Researcher: The target is a bacterial VapC family toxin from a type II toxin-antitoxin system: MRVLLDTHVALWWLKGDDRIPRQIRDIVAHPDTERFVSAATIWEIAIKSKLGKLPAAAAAVETMPACFTDIGFSMLDINAAHAKRAGSLPLHHRDPFDRMLVAQAAIESLTLISGDPVLSLYDVDTGWDAIR

The starting design is a 74-residue minibinder: SRAKRYRELMLDLGTLQKMYEHAKKAVSFIRRELKIASEGDKANIREQIASNKRIVVANKADIAIVKAQIAALQ

Computed backbone of the complex, before any changes:
């Protein structure tokens, strides 16, 4: 399985936070899983931490992207096709970072791991549905 | 079949070993946050460390169980 973590799930994963359901943790830890974190997530962490909107993220800001790559994640770059698709998506979700993740997941054929039910309005494998 | 069960146990072992290693690395990562956190945040961060240490212990026990099951297939 090829998975892309949304920003909250990526931070929870770094911390071993049990808000990630066990079934999702097993998928992400599985030996055959390809694991991705987007450059969009890096951007989101940097700016929201600076604004005080992302508590306890200072360690991630200090050590990213190495904190992700050291635990087996591949970084997913943003390209023009990703940006064009993200800009063209319906505005169901107002957060442009989440729309970028949806666009990248669709174009790169990744399962987007997110608990946000709004993302299920997009035509992409999203949320905890990946465990069905 | 015996071969199918062996493959399943080896994948389970791999998942447990990844979770074990991950929980250990999470402790190291969270300790970095503890160093720079305000006093008001430290209690929650210490609880996250304790939670991950419990995961380390539990996964170590489960790894031993799965290894014994693999050895029993022989």
């Amino acid at each position: 399985m090829r998975v892309l973590l949304d920003t909250h799930v990526a931070l929870w994963w770094l911390k071993g936070d049990d808000r990630i359901p066990r079934q999702i943790r097993d998928i992400v830890a599985h030996p055959d899983t390809e694991r991705f974190v987007s450059a969009a997530t890096i951007w989101e962490i940097a700016i929201k931490s600076k604004l005080g909107k992302l508590p306890a993220a200072a360690a991630a800001v200090e050590t990213m992207p190495a904190c992700f790559t050291d635990i087996g994640f591949s970084m997913l770059d943003i390209n023009a096709a990703h940006a064009k698709r993200a800009g063209s998506l319906p505005l169901h979700h107002r957060d442009p970072f989440d729309r970028m993740l949806v666009a990248q997941a669709a174009i790169e054929s990744l399962t987007l791991i997110s608990g946000d039910p709004v993302l299920s309005l997009y035509d992409v494998d999203t949320g905890w549905d990946a465990i069905r | 079949s015996r071969a199918k069960r062996y493959r399943e146990l080896m994948l389970d072992l791999g998942t447990l070993q990844k979770m074990y290693e991950h929980a250990k690395k999470a402790v190291s990562f969270i300790r970095r946050e503890l160093k720079i956190a305000s006093e008001g945040d430290k209690a929650n961060i210490r609880e996250q460390i304790a939670s991950n240490k419990r995961i380390v212990v539990a996964n170590k026990a489960d790894i031993a169980i799965v290894k014994a099951q693999i050895a029993a297939l022989q």

What is the site like?

Modeller: It is largely helical, with nonpolar target residues such as W13, L14, A59 and I71 among charged ones such as K15, D18 and E62. All structures and binding effects here come from assessing computed interfaces, and none is measured.

Researcher: Assuming a candidate with M19V, R32N and E33V were built, would it beat the start?

Modeller: Probably not; it is predicted to fall short. Neither design is placed reliably on the target, so contacts cannot explain why. The start remains the baseline.

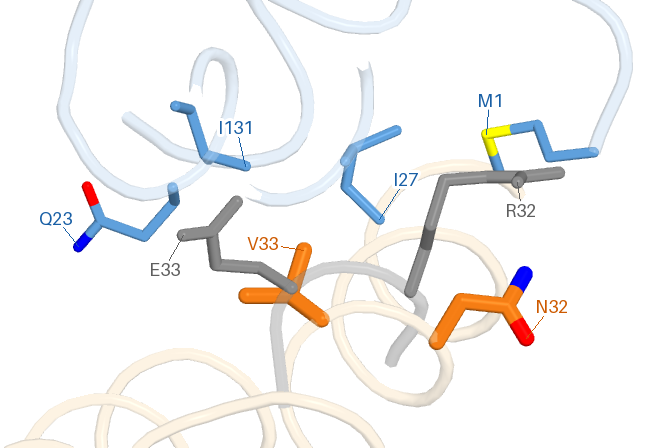
E33V and R32N near target M1, Q23 and I27, with the old binder laid onto the new pose, old side chains gray, new ones orange and target residues blue. The close-ups each come from a single predicted structure, whose polar contacts are dashed; the text follows the consensus of the predictions, so the two can differ.

Researcher: Does K18Y raise, lower or preserve binding?

Modeller: It raises predicted binding greatly and becomes the baseline. The binder now takes a definite position. Y18, on its first helix, lies against target W13, A29, R35 and I71, hydrogen-bonding to W13 and the I71 backbone. Tyrosine plausibly suits this pocket by pairing a broad ring with a polar tip.

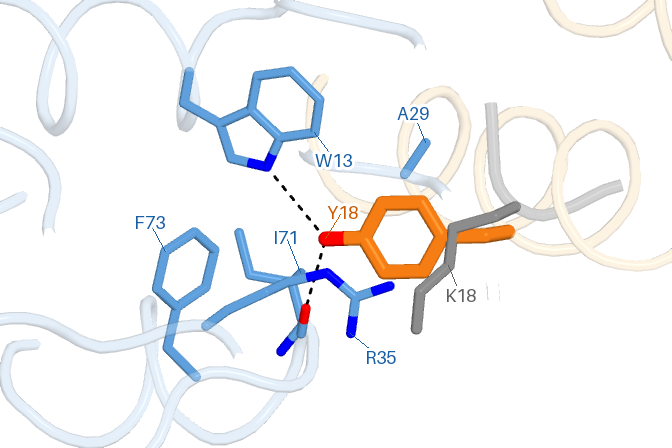
K18Y among target W13, A29, R35, I71 and F73.

Researcher: Is L11R with K25L and E33R an upgrade?

Modeller: No, a large predicted downgrade. In the baseline, binder L11 rests on target H30 and P31, binder K25 meets target I71 and the D70 backbone, and binder E33 touches target A56. The candidate has no dependable placement, and this comparison cannot apportion blame.

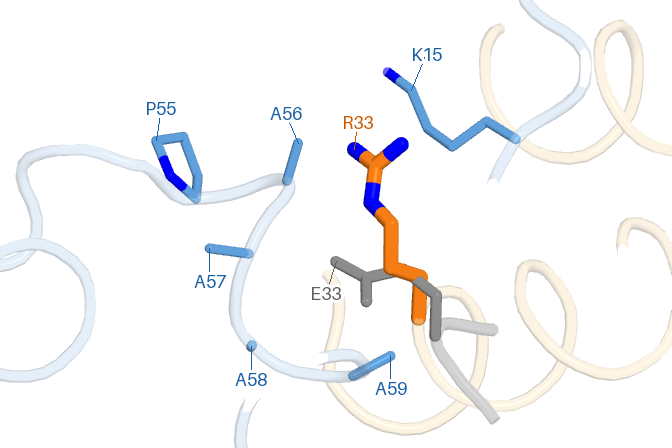
E33R near target K15, P55 and A56.

Researcher: Would F29L beat the baseline?

Modeller: Probably not; it is expected to fall far short. Binder F29 spans target L14, K15, A59, A60 and C67, while leucine reaches only L14 and A59. The smaller side chain seems to underfill this mostly nonpolar patch.

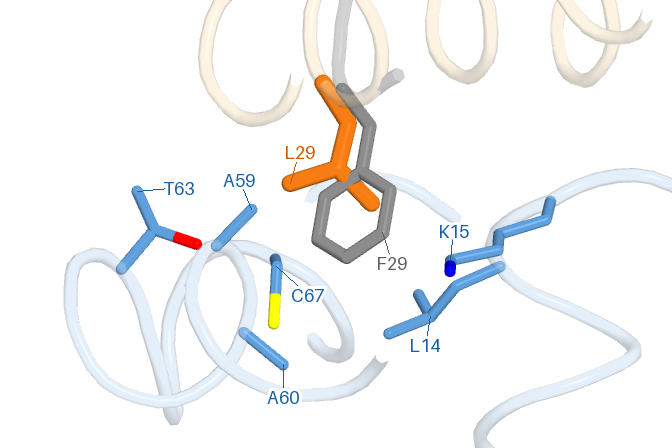
F29L among target L14, K15, A59, A60 and C67.

Researcher: What does Q48Y, on the second helix, do to binding?

Modeller: It lowers predicted binding. Glutamine only grazes target K15 and D17, whereas tyrosine presses against both and hydrogen-bonds to D17. However, binder A26 and F29 lose contact with K15, which may outweigh the local gain.

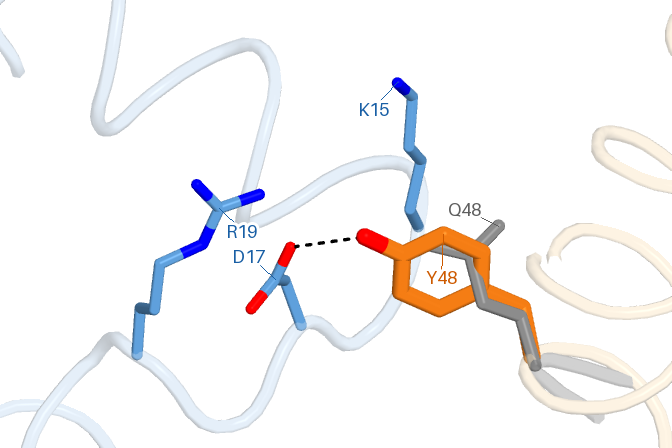
Q48Y beside target K15, D17 and R19.

Researcher: Is A26L an upgrade?

Modeller: No, a steep computed downgrade. Binder A26 sits against target K15, and with leucine the binder finds no settled position. There may be too little room for a larger side chain.

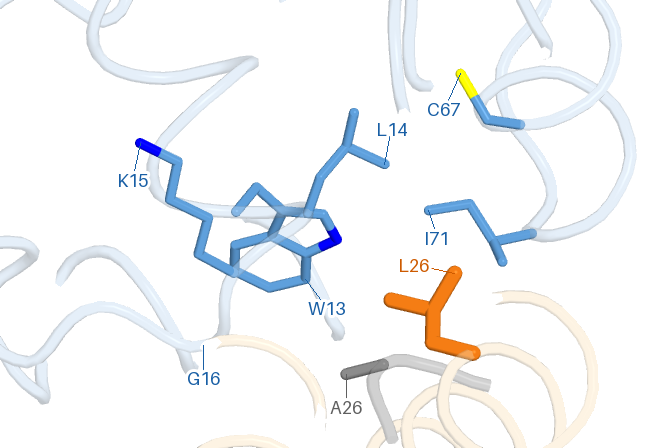
A26L near target W13, L14, K15 and G16.

Researcher: If G40K were built, would it outdo the baseline?

Modeller: Probably not; they are predicted to be about even. Neither residue makes lasting contact with the target from this second-helix position. The baseline keeps glycine.

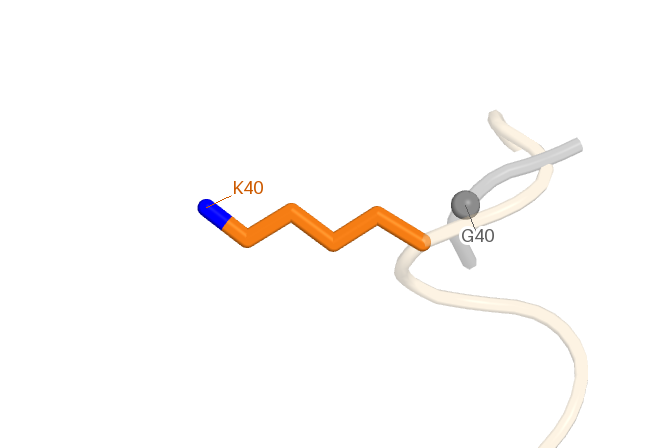
G40K, with no target residue close enough to be drawn.

Researcher: Do H22M, A26V and F29Y together raise, lower or preserve binding?

Modeller: They lower modelled binding sharply. Binder H22 normally touches target W13 and I71, hydrogen-bonding to both the side chain and backbone of W13. Methionine is unlikely to replace those bonds, and the other swaps add bulk near target K15. Any of them could explain why the placement becomes uncertain.

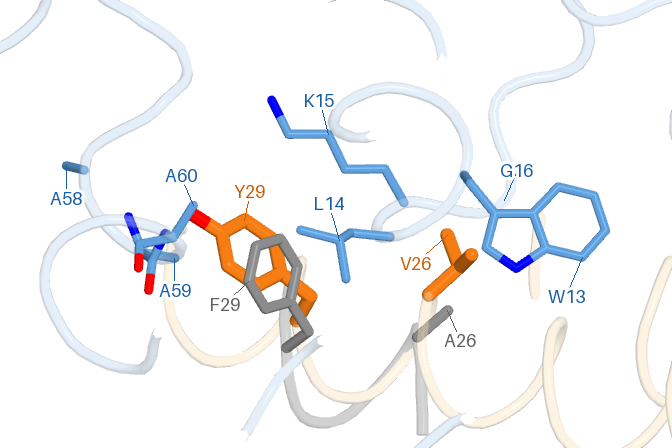
F29Y and A26V laid onto the earlier design's pose, near target L14, K15, A59 and A60.

Researcher: Is E33R alone an upgrade?

Modeller: No, a large predicted downgrade. Binder E33 lies against target A56, and arginine here is enough to unsettle the modelled complex. Its length, or repulsion from nearby target K15, may be responsible.

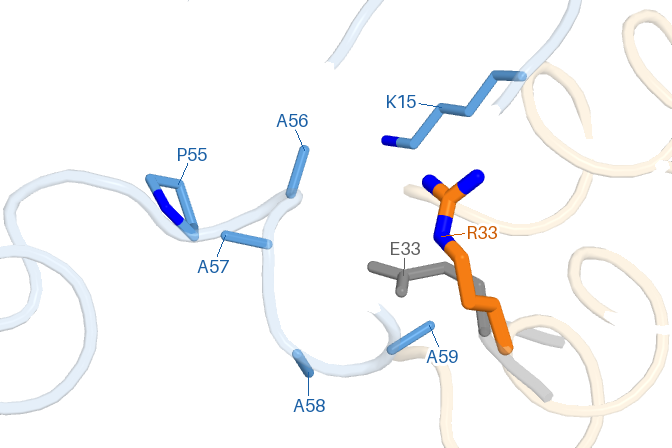
E33R laid onto the earlier design's pose, near target K15, P55 and A56.

Researcher: Would a Q48I candidate bind better than the baseline?

Modeller: Probably not; it is predicted to fall far short, with no reliable placement. Glutamine's faint contacts with target K15 and D17 do not explain so large a loss.

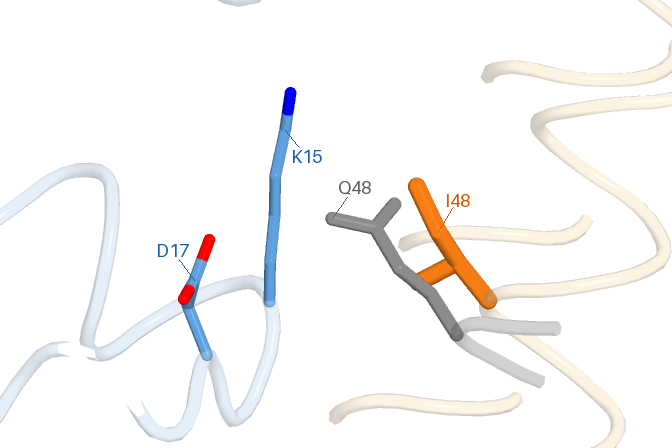
Q48I beside target K15 and D17.

Researcher: How does H22M with R32L and E33I affect binding?

Modeller: It lowers expected binding greatly, leaving the binder's position unclear. The swaps remove the histidine bonded to target W13, the glutamate touching target A56, and an arginine that forms a salt bridge with target E62 and leans on T63. Lost polar pairings are a plausible cause, but no swap is isolated.

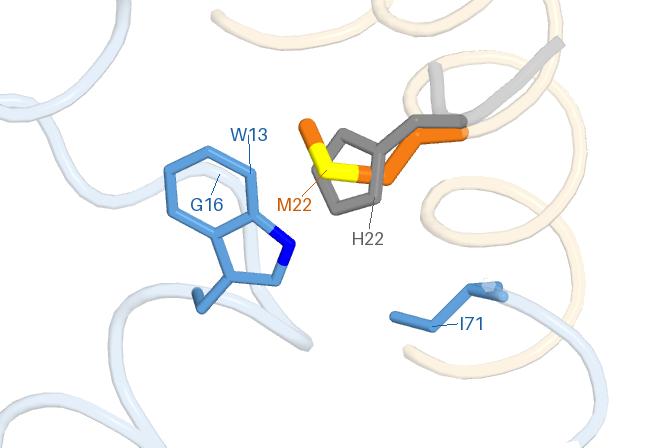
H22M near target W13, G16 and I71.

Researcher: Is A26Q an upgrade?

Modeller: No, a severe predicted downgrade. Alanine's fit against target K15 gives way to an uncertain complex. Since polar glutamine and nonpolar leucine both fare badly, size looks like the problem.

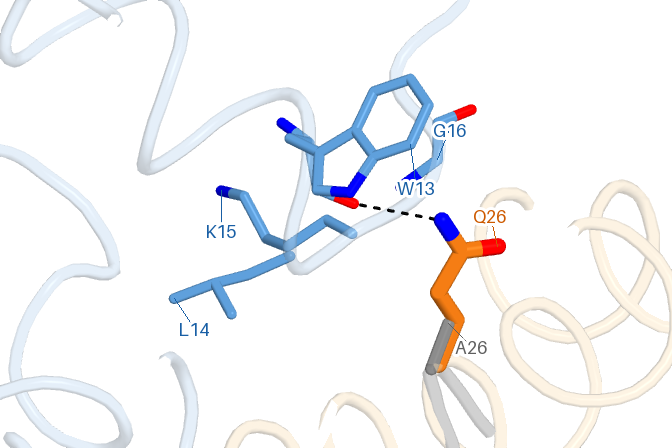
A26Q near target W13, L14, K15 and G16.

Researcher: Assuming I55K were built, would it beat the baseline?

Modeller: Most likely, yes, by a wide predicted margin. Isoleucine on the second helix has no consistent partner, whereas lysine forms a salt bridge with target D18 and a hydrogen bond to the G16 backbone. These apparently outweigh the like charge of nearby target R25. I55K joins K18Y in the baseline.

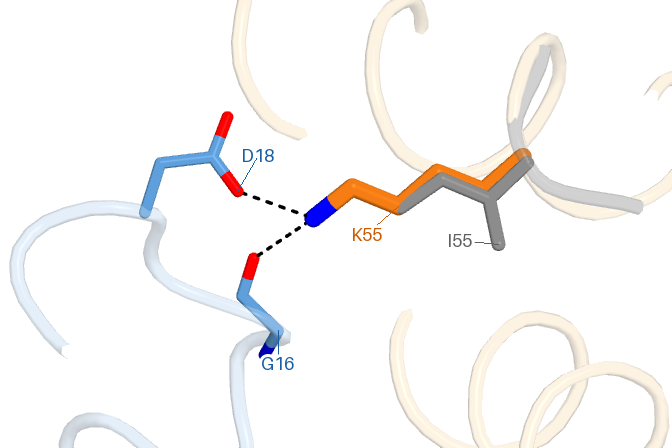
I55K beside target G16 and D18.

Researcher: Do K25F, I30L and E33V together raise, lower or preserve binding?

Modeller: They raise predicted binding, and all three are carried forward. Binder K25 touches only target I71 in this baseline, while phenylalanine also reaches L14 and C67. Binder L30 meets target K15, as isoleucine does. Binder V33 keeps contact with target P55 and A56 but gives up a salt bridge that glutamate now makes with K15.

Elsewhere, binder I36 gains target A59 and binder A37 gains target P55, while binder R32 loses target T63. Broader nonpolar contact may explain the improvement, though the credit belongs to the set.

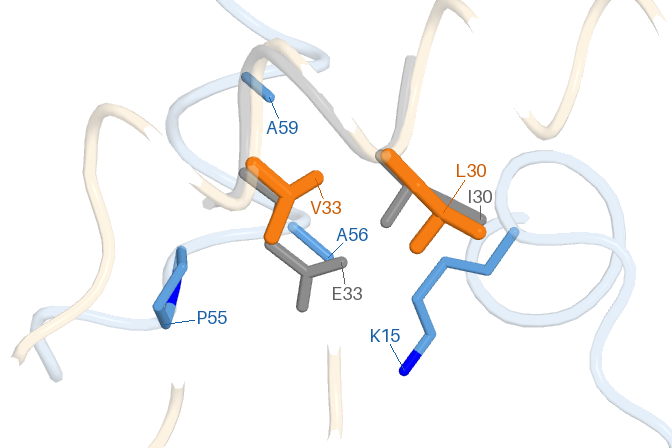
E33V and I30L near target K15, P55, A56 and A59.

Researcher: Is L11R with Y18F and K55L an upgrade?

Modeller: No, a large computed downgrade. Binder R11 merely brushes target H30, P31 and D32, where leucine rests on the first two. Binder F18 keeps the ring contacts but loses the hydrogen bonds to target W13 and I71, and binder L55 lets go of target G16 and D18. A new hydrogen bond from binder Q48 to target D17 evidently cannot compensate, and the individual costs remain unknown.

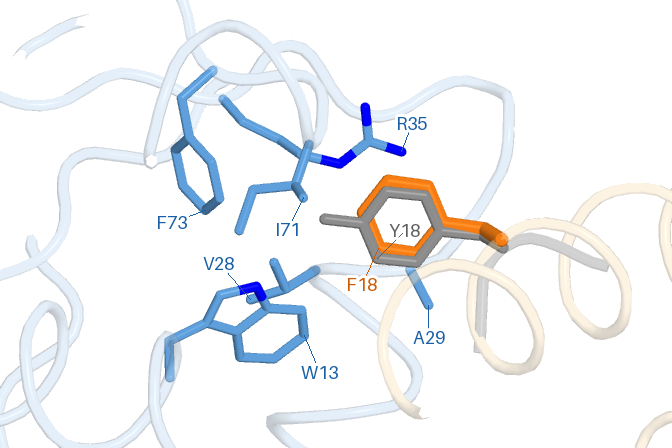
Y18F among target W13, A29, R35 and I71.

Researcher: Would I36Y beat the baseline?

Modeller: Probably not; the predictions put them about level. Both residues cover target P55, A58 and A59. Tyrosine also reaches target E62 and hydrogen-bonds to it, perhaps only replacing a bond to water. The baseline keeps isoleucine.

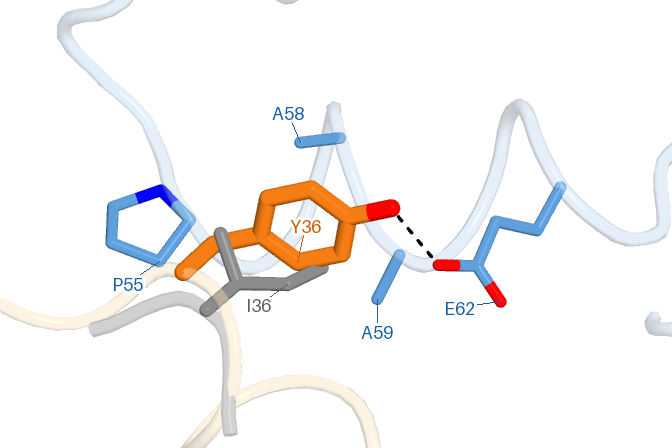
I36Y beside target P55, A58, A59 and E62.

Researcher: Which design ranks best overall?

Modeller: The one carrying K18Y, K25F, I30L, E33V and I55K, which has a confidently modelled interface and is predicted to bind far better than the start: SRAKRYRELMLDLGTLQYMYEHAKFAVSFLRRVLKIASEGDKANIREQIASNKRKVVANKADIAIVKAQIAALQ

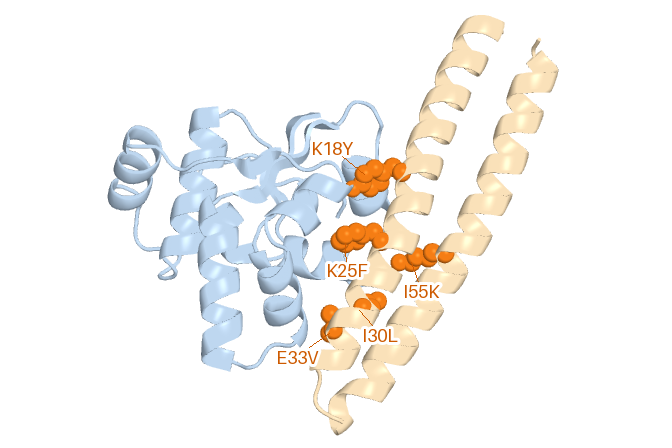
The whole final complex, with the target pale blue, the binder pale orange and side chains that differ from the start as orange spheres.

Researcher: What does this target want from a binder?

Modeller: The predictions most clearly favor tyrosine at binder position 18, packing and hydrogen-bonding at target W13 and I71; phenylalanine at 29, covering target L14, A59 and A60; and lysine at 55, pairing with target D18. They also favor a small alanine at 26, against target K15.

Support for other binder positions comes from combined swaps: nonpolar L11, F25, L30 and V33 along the first helix, H22 bonding to target W13, and R32 pairing with target E62.

The predictions argue against bulk at 26, leucine at 29, arginine at 33, and tyrosine or isoleucine in place of Q48. An added hydrogen bond, as at 36 or 48, need not improve predicted binding, so it should be weighed against what happens across the rest of the interface.